The target is a polymerase beta nucleotidyltransferase domain-containing protein from Bacillota.

Target sequence: MGKLETSGIRPIVIKEITEFAKEYGLKEVILFGSRARGDYERASDIDLAVRSGRIDEFTIAVKEETSTLLDFDVIDLEQPLQEKLRDSIQREGVLIYEEV

Starting nanobody, numbered sequentially rather than by an antibody scheme: QVQLQESGGGLVQPGSSLRLSCAASGFTFSKHGMHWVRQAPGKGPEWVSIIWSSEGPTNYATSVKGRFSISRDNPSKTLYLQMNSLRPEDSAVYYCARKRRRKPGGGGDLDSNLYRGQGTQVTVSS

The predicted pose of the binder on its target:
């Protein structure tokens, strides 16, 4: 089980992700992959699974305008996913943002 | 082709100020967030500061917050870093950087995430 505190992602970057999620109308942002599990390497990407909104604009924003040298992988939960990936996100995913 | 050229570095004493400049070409400067990154000998790159494409939001590494100020001039395609109260630990090559839009899942070296120039040396020594 992974947690946001053990992801190696600084709190300001989490805040920036959340601000961009709100700006671009996303409903949900979930961290997955090695940073959600806590077994990441120093240069590991930030893997985000997202739902709804202007995902392409969100993706550009997090890649270019966050306070980090890390890159991002952004996948759309509303598109077809391999079943193993969907199960992994459900099992290990860490919620970053959910529209209330 | 993205081109970035840093200048303004030098050898200074602790407590001094320096202003770094970066001339950008080969891309639409006003549409991209810009960063300063530094690298001391034998260390990996260290993120220093960001300024958004809209010339408003800025942020800084905790080690430089309150001492460094990033700014940009979109019409002249120039990025700046005002460095005040310099300390020996600020010594590094400083790079102006833009993030690359890499293929997803291509994780690797932090340098592969950046376009950057040749850098400008800042040395703070008594």
């Amino acid at each position: 089980m992974g947690k946001l505190e053990t992801s190696g992602i600084r709190p300001i970057v989490i805040k920036e992700i959340t601000e961009f999620a709100k700006e671009y109308g996303l409903k949900e942002v979930i961290l997955f992959g090695s940073r959600a599990r806590g077994d990441y390497e120093r240069a590991s990407d930030i893997d985000l699974a997202v739902r709804s909104g202007r995902i392409d604009e969100f993706t550009i924003a997090v890649k270019e305008e966050t306070s980090t040298l890390l890159d991002f992988d952004v996948i759309d939960l509303e598109q077809p996913l391999q079943e193993k990936l969907r199960d992994s996100i459900q099992r290990e995913g860490v919620l970053i943002y959910e529209e209330v | 082709q993205v081109q970035l050229q840093e200048s303004g570095g030098g050898l200074v004493q602790p407590g001094s100020s320096l202003r770094l400049s970066c001339a950008a070409s080969g891309f639409t400067f006003s549409k991209h967030g810009m960063h300063w990154v530094r690298q001391a000998p034998g260390k990996g790159p260290e993120w220093v500061s960001i300024i958004w494409s809209s010339e408003g939001p800025t942020n800084y590494a905790t080690s430089v917050k309150g001492r460094f100020s990033i700014s940009r001039d979109n019409p002249s395609k120039t990025l700046y870093l005002q460095m005040n109260s310099l300390r020996p630990e600020d010594s590094a090559v400083y790079y102006c950087a833009r993030k690359r839009r890499r293929k997803p899942g291509g994780g690797g070296d932090l340098d592969s995430n950046l376009y950057r120039g040749q850098g400008t040396q800042v040395t703070v020594s008594s």

All structures and effects on binding described here are computational predictions, not measurements.

Consider first S54R, which is predicted to leave binding about where it is. Neither serine nor arginine at this CDR2 position keeps a lasting contact with the target. The starting nanobody remains the template, the best design so far, on which each round builds.

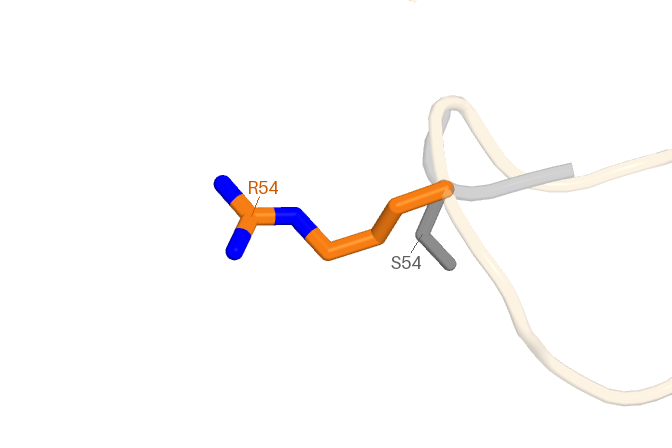
S54R, with the old side chain gray and the new one orange; target residues, blue in close-ups, are too distant to appear here. These views use one predicted model apiece and draw its polar contacts as dashes; a bond that most other predictions lack is treated as absent in the text.

Round 2 introduces G33K/R101N/P104K. Predicted affinity falls far below that of the template, and the variant cannot be placed reliably on the target. In the template, Gly33 of CDR1 lies beside target Glu64 and Glu65, while in CDR3 Arg101 forms a salt bridge with Glu64 and Pro104 grazes target Asp73. Crowding at position 33 and loss of the bridge are plausible causes that cannot be separated here.

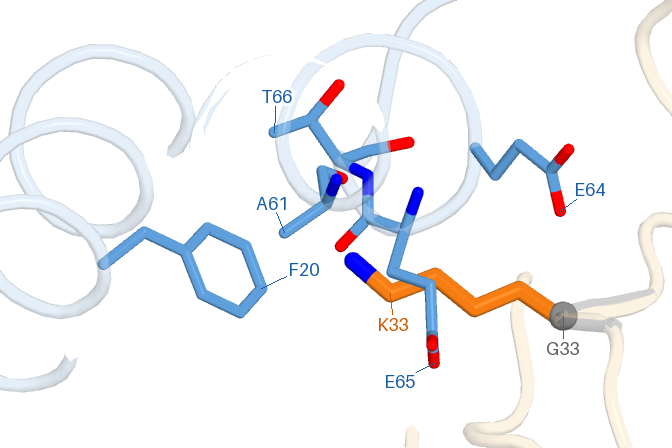
G33K, laid onto the template's pose, with target Phe20, Ala61, Glu64, Glu65 and Thr66.

Grafting G33R/N59Y/P104I onto the template in round 3 greatly loosens its modelled grip, again leaving no dependable pose. All the replaced residues touch the target only lightly, Asn59 of CDR2 doing so at target Ile12, Glu16 and Ser67. Light contact need not mean there is room for a larger side chain.

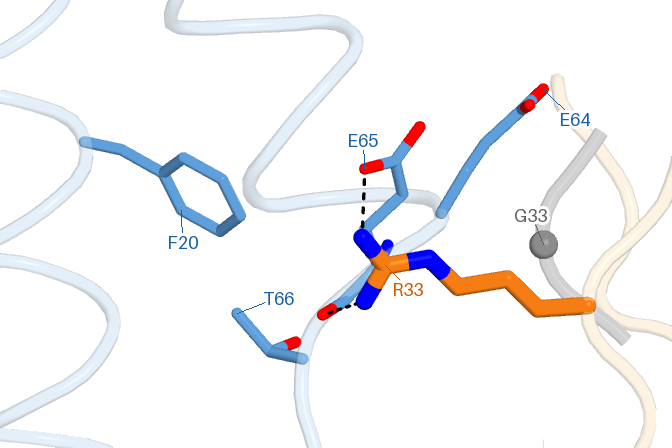
G33R with target Phe20, Glu64, Glu65 and Thr66.

In round 4, N59D/R102P/L114R is expected to make a far looser binder, whose placement is uncertain. CDR3 gives up Arg102, which pairs with target Asp45 and Asp71, and Leu114, which rests against target Leu69. The new Asp59 may also be repelled by target Glu16, but no single substitution can be blamed.

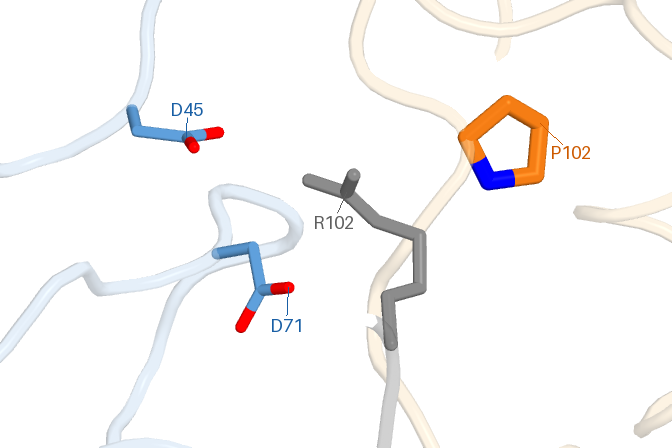
R102P, superimposed on the template's pose, with target Asp45 and Asp71.

For the H35R variant of round 5, predicted binding deteriorates. His35 in CDR1 hydrogen-bonds to the backbone of target Glu64. Arginine keeps that bond and also reaches the backbone of target Thr66 and Thr68, but binder Lys99 loses its own bond to Thr68. The positive side chains may be competing for the same carbonyl groups.

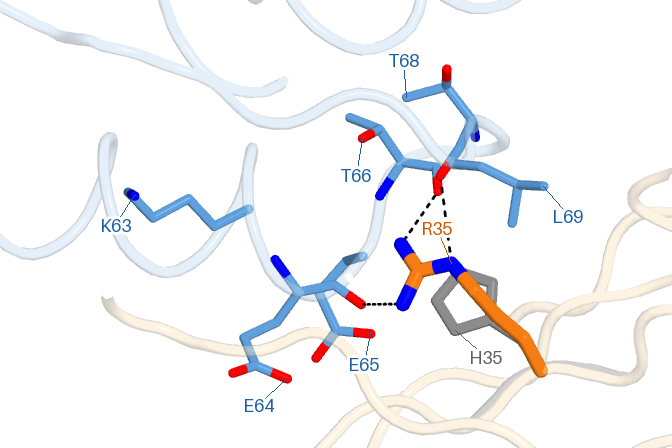
H35R with target Lys63, Glu64, Thr66, Thr68 and Leu69.

Round 6 brings G33H/W52K/R102K, which is computed to worsen binding severely and yields no trustworthy pose. It removes Trp52 of CDR2, which lies against target Phe20 and Glu65 and bonds to the Glu65 backbone. Lysine preserves the charge at binder position 102, while position 33 again gains bulk. Their separate effects are unresolved.

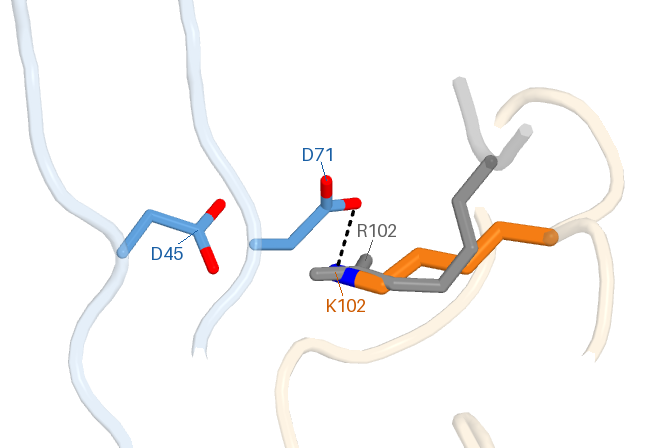
R102K with target Asp45 and Asp71.

Consider L114I in round 7. Predicted affinity is neither clearly raised nor lowered. Isoleucine, branched nearer the backbone, only brushes target Leu69, and some contacts of binder His35, Ser53 and Lys99 with target Glu64 or Glu65 lapse. These losses appear tolerable, but the template keeps leucine.

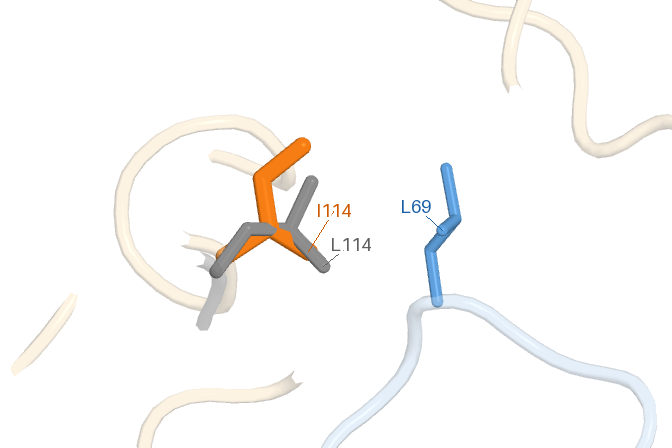
L114I with target Leu69.

Grafting G105F onto the template in round 8 improves its predicted grip, and the substitution is carried forward. The backbone of Gly105 in CDR3 bonds to target Asp73, whereas Phe105 has no persistent partner, and binder Arg102 loses its salt bridges. In exchange, the backbones of binder Gly33 and Arg101 bond to target Glu65 and Lys63, respectively, and binder Lys99 settles against Lys63. The benefit seems indirect, perhaps arising from a rearranged CDR3.

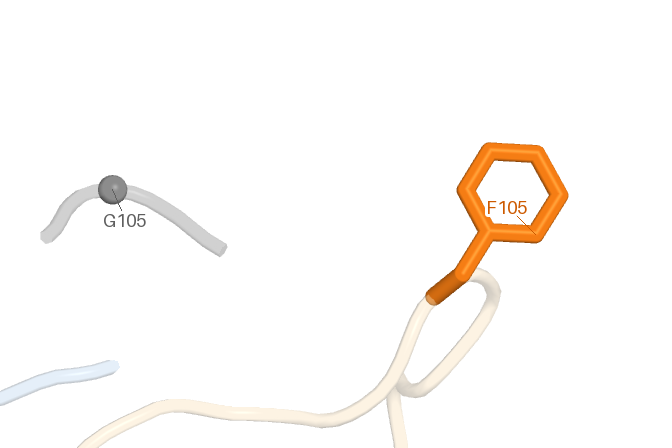
G105F, with the earlier binder laid onto the new pose and no target residue near enough to draw.

In round 9, I50T/S53H/N59M is predicted to make a much looser binder. Within CDR2, threonine gives up most of the packing of Ile50 against target Glu65 and Thr66, and methionine loses the hydrogen bond that Asn59 now makes to target Ser67. His53 retains the serine's bonds to Glu65 and adds packing, yet binder Gly33 loses its bond to that glutamate. Together, the changes probably disturb a close fit along this target loop.

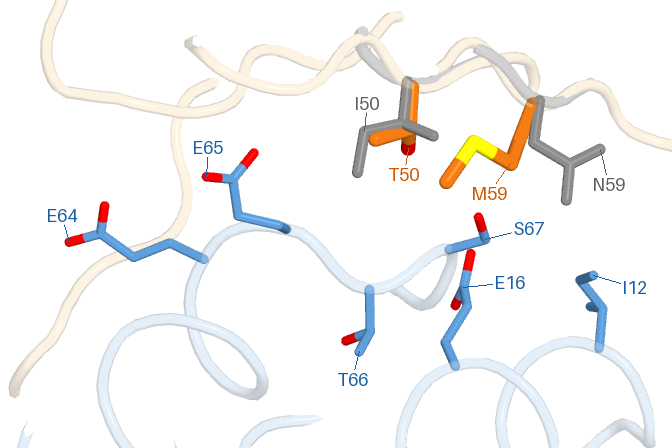
I50T and N59M with target Ile12, Glu16, Glu65, Thr66 and Ser67.

For the N59V variant of round 10, computed binding weakens. Valine rests on target Ser67 but cannot hydrogen-bond through its side chain, and the bond from binder Gly33 to target Glu65 disappears again. This isolated change suggests that the asparagine amide suits the site better than a hydrocarbon of similar size.

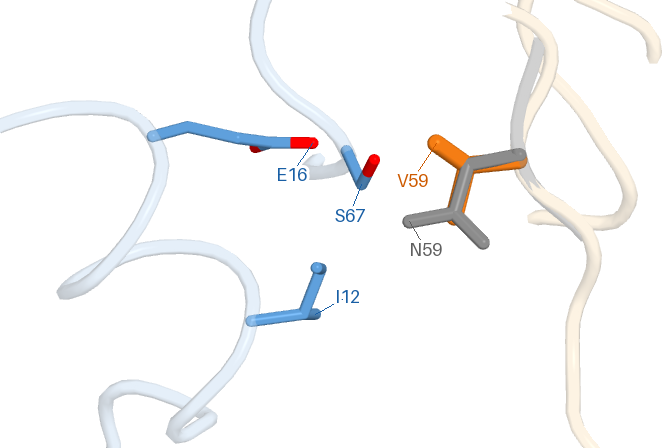
N59V with target Ile12, Glu16 and Ser67.

Round 11 tests W52R, which is predicted to improve binding and joins the template. Like tryptophan, arginine lies against target Phe20 and Glu65 and bonds to the Glu65 backbone, but it adds a salt bridge to Glu16 on a target helix. Its long stem apparently stands in for the ring while its charged tip complements the acidic surface.

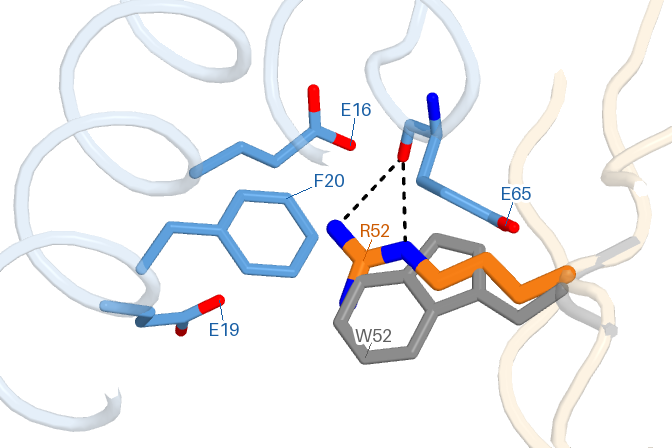
W52R with target Glu16, Glu19, Phe20 and Glu65.

Consider S54R again in round 12. Relative to the present template, modelled affinity is essentially unchanged, and serine stays. Where serine has no partner, arginine now forms a salt bridge with target Glu23 and a hydrogen bond with target Tyr24. Binder Arg52, however, loses its packing against target Phe20, which may cancel the gain.

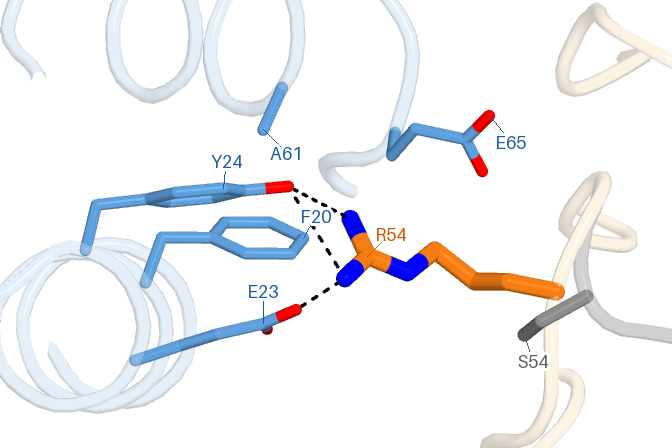
S54R with target Phe20, Glu23, Tyr24, Ala61 and Glu65.

Placing R101S on the template in round 13 loosens its predicted grip. Arg101 lies along target Ile60 and Glu64 and forms a salt bridge with the latter. Serine keeps the backbone bond to target Lys63 and hydrogen-bonds to Glu64, but loses both packing and charge pairing. This target helix seems to favor a long, positive side chain.

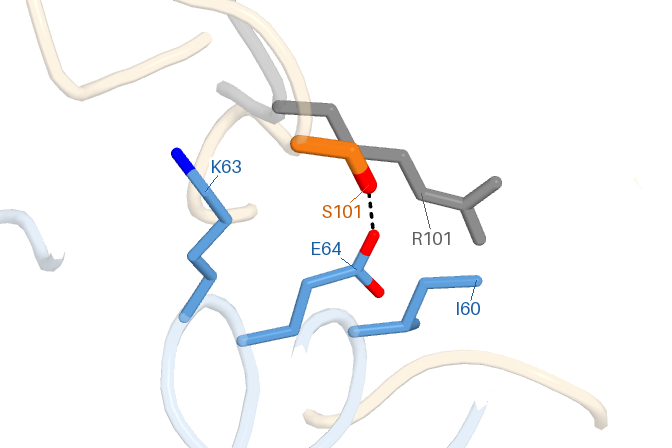
R101S with target Ile60, Lys63 and Glu64.

In round 14, G107S is expected to make the binder neither tighter nor looser. Neither residue at this CDR3 position engages the target consistently, and the template is unchanged.

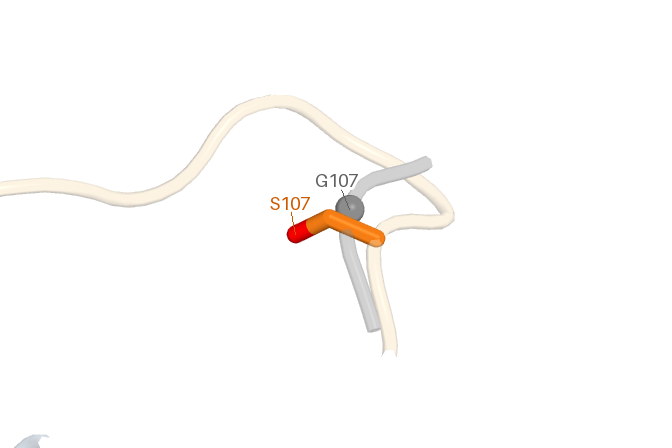
G107S, with no target residue close enough to show.

For the S54Y/G107S/D111W variant of round 15, predicted binding improves, and all three substitutions enter the template. None of these positions holds a stable target contact before or after, so the contacts do not explain the gain. Because G107S alone is neutral, the new aromatic residues in CDR2 and CDR3 may matter, but neither is tested separately.

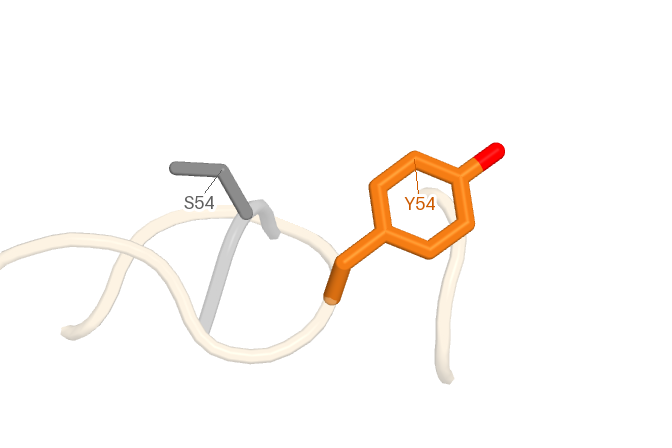
S54Y, with no target residue within drawing range.

Round 16 applies K31S/G33P/L110F, which sharply worsens computed binding. In CDR1, Ser31 loses the lysine's slight contact with target Glu64 and Glu65. Pro33 presses against both, but it has no backbone NH, and the glycine's bond to Glu65 is gone. In CDR3, Phe110 keeps the leucine's contacts with target Ala43, Leu69 and Leu70 and adds Arg42. Meanwhile, binder His32, Pro45 and Ile50 lose contacts with target Glu64, Leu69 and Thr66, respectively, suggesting that added bulk displaces neighbors.

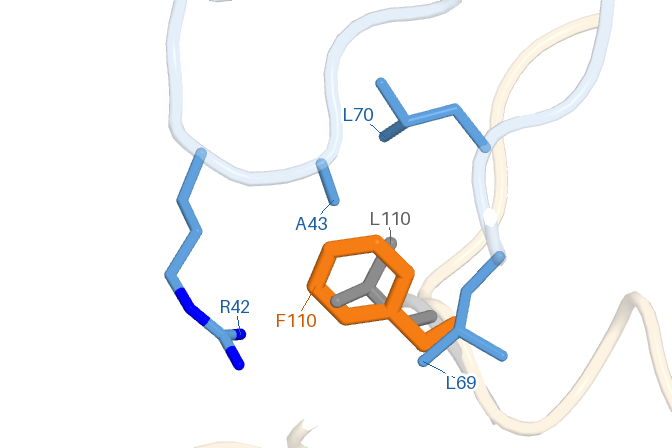
L110F with target Arg42, Ala43, Leu69 and Leu70.

Round 17 returns to L114I. Predicted affinity is again about level with the template, which is retained. Contact between position 114 and target Leu69 thins as before, while binder Trp47 gains packing against target Thr68. Either aliphatic side chain appears acceptable.

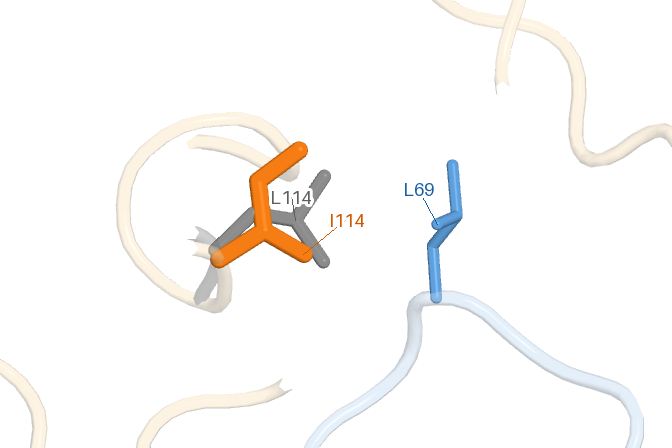
L114I beside target Leu69.

Grafting G33D/R52P/R101L onto the template in round 18 greatly weakens its modelled grip. Asp33 puts a negative charge beside target Glu65, Pro52 loses all the arginine's contacts, and Leu101 packs against the target helix without a salt bridge to Glu64. Binder His32, Ile50 and Ser53 also lose contacts. A poorer charge match is a likely contributor, although each substitution's share is unknown.

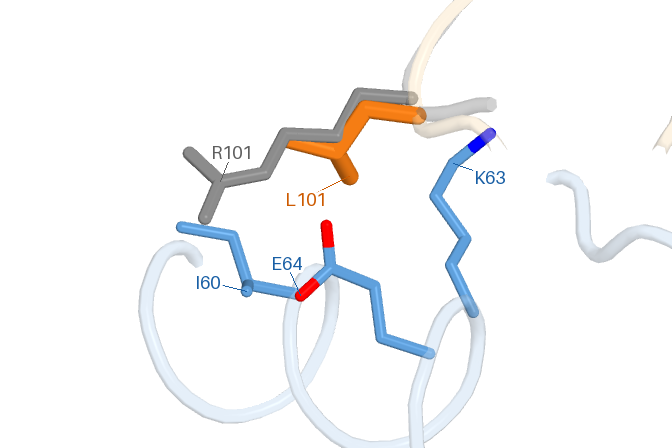
R101L with target Ile60, Lys63 and Glu64.

The best design overall is the round 15 variant, which carries W52R/S54Y/G105F/G107S/D111W. It ranks far above the starting nanobody in predicted binding, and its interface is modelled with confidence.

Final sequence: QVQLQESGGGLVQPGSSLRLSCAASGFTFSKHGMHWVRQAPGKGPEWVSIIRSYEGPTNYATSVKGRFSISRDNPSKTLYLQMNSLRPEDSAVYYCARKRRRKPFGSGDLWSNLYRGQGTQVTVSS

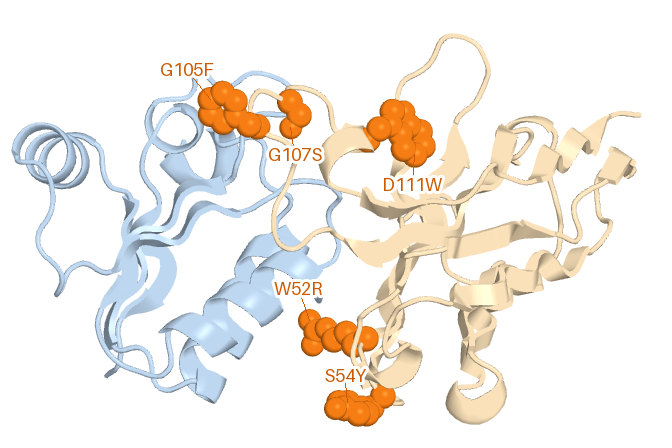
The final complex, with the target pale blue, the binder pale orange and the side chains that differ from the start as orange spheres.

The predictions favor a binder that follows the target from Lys63 to Leu70, where a helix gives way to a loop. Nonpolar binder residues Val37, Pro45, Trp47, Leu110 and Leu114 surround target Leu69, and binder Ile50 covers target Glu65 and Thr66. Lys99 and Asn113 of the binder bond to the target backbone, while its polar His32, Ser53 and Asn59 bond to target Glu64, Glu65 and Ser67, respectively. Arginine is favored at binder positions 52 and 101, where it combines packing with salt bridges to target Glu16 and Glu64, and binder Lys103 pairs with target Asp45. Binder Phe105 and the combination of Tyr54, Ser107 and Trp111 are also favored, without lasting contacts of their own.

The predictions disfavor arginine at binder position 35, valine at 59 and serine at 101. Glycine is the prudent choice at 33, since every variant replacing it fares far worse, though always alongside other substitutions. Added contacts, even those of a positive residue on this acidic surface, need not improve predicted binding when a neighbor loses its own.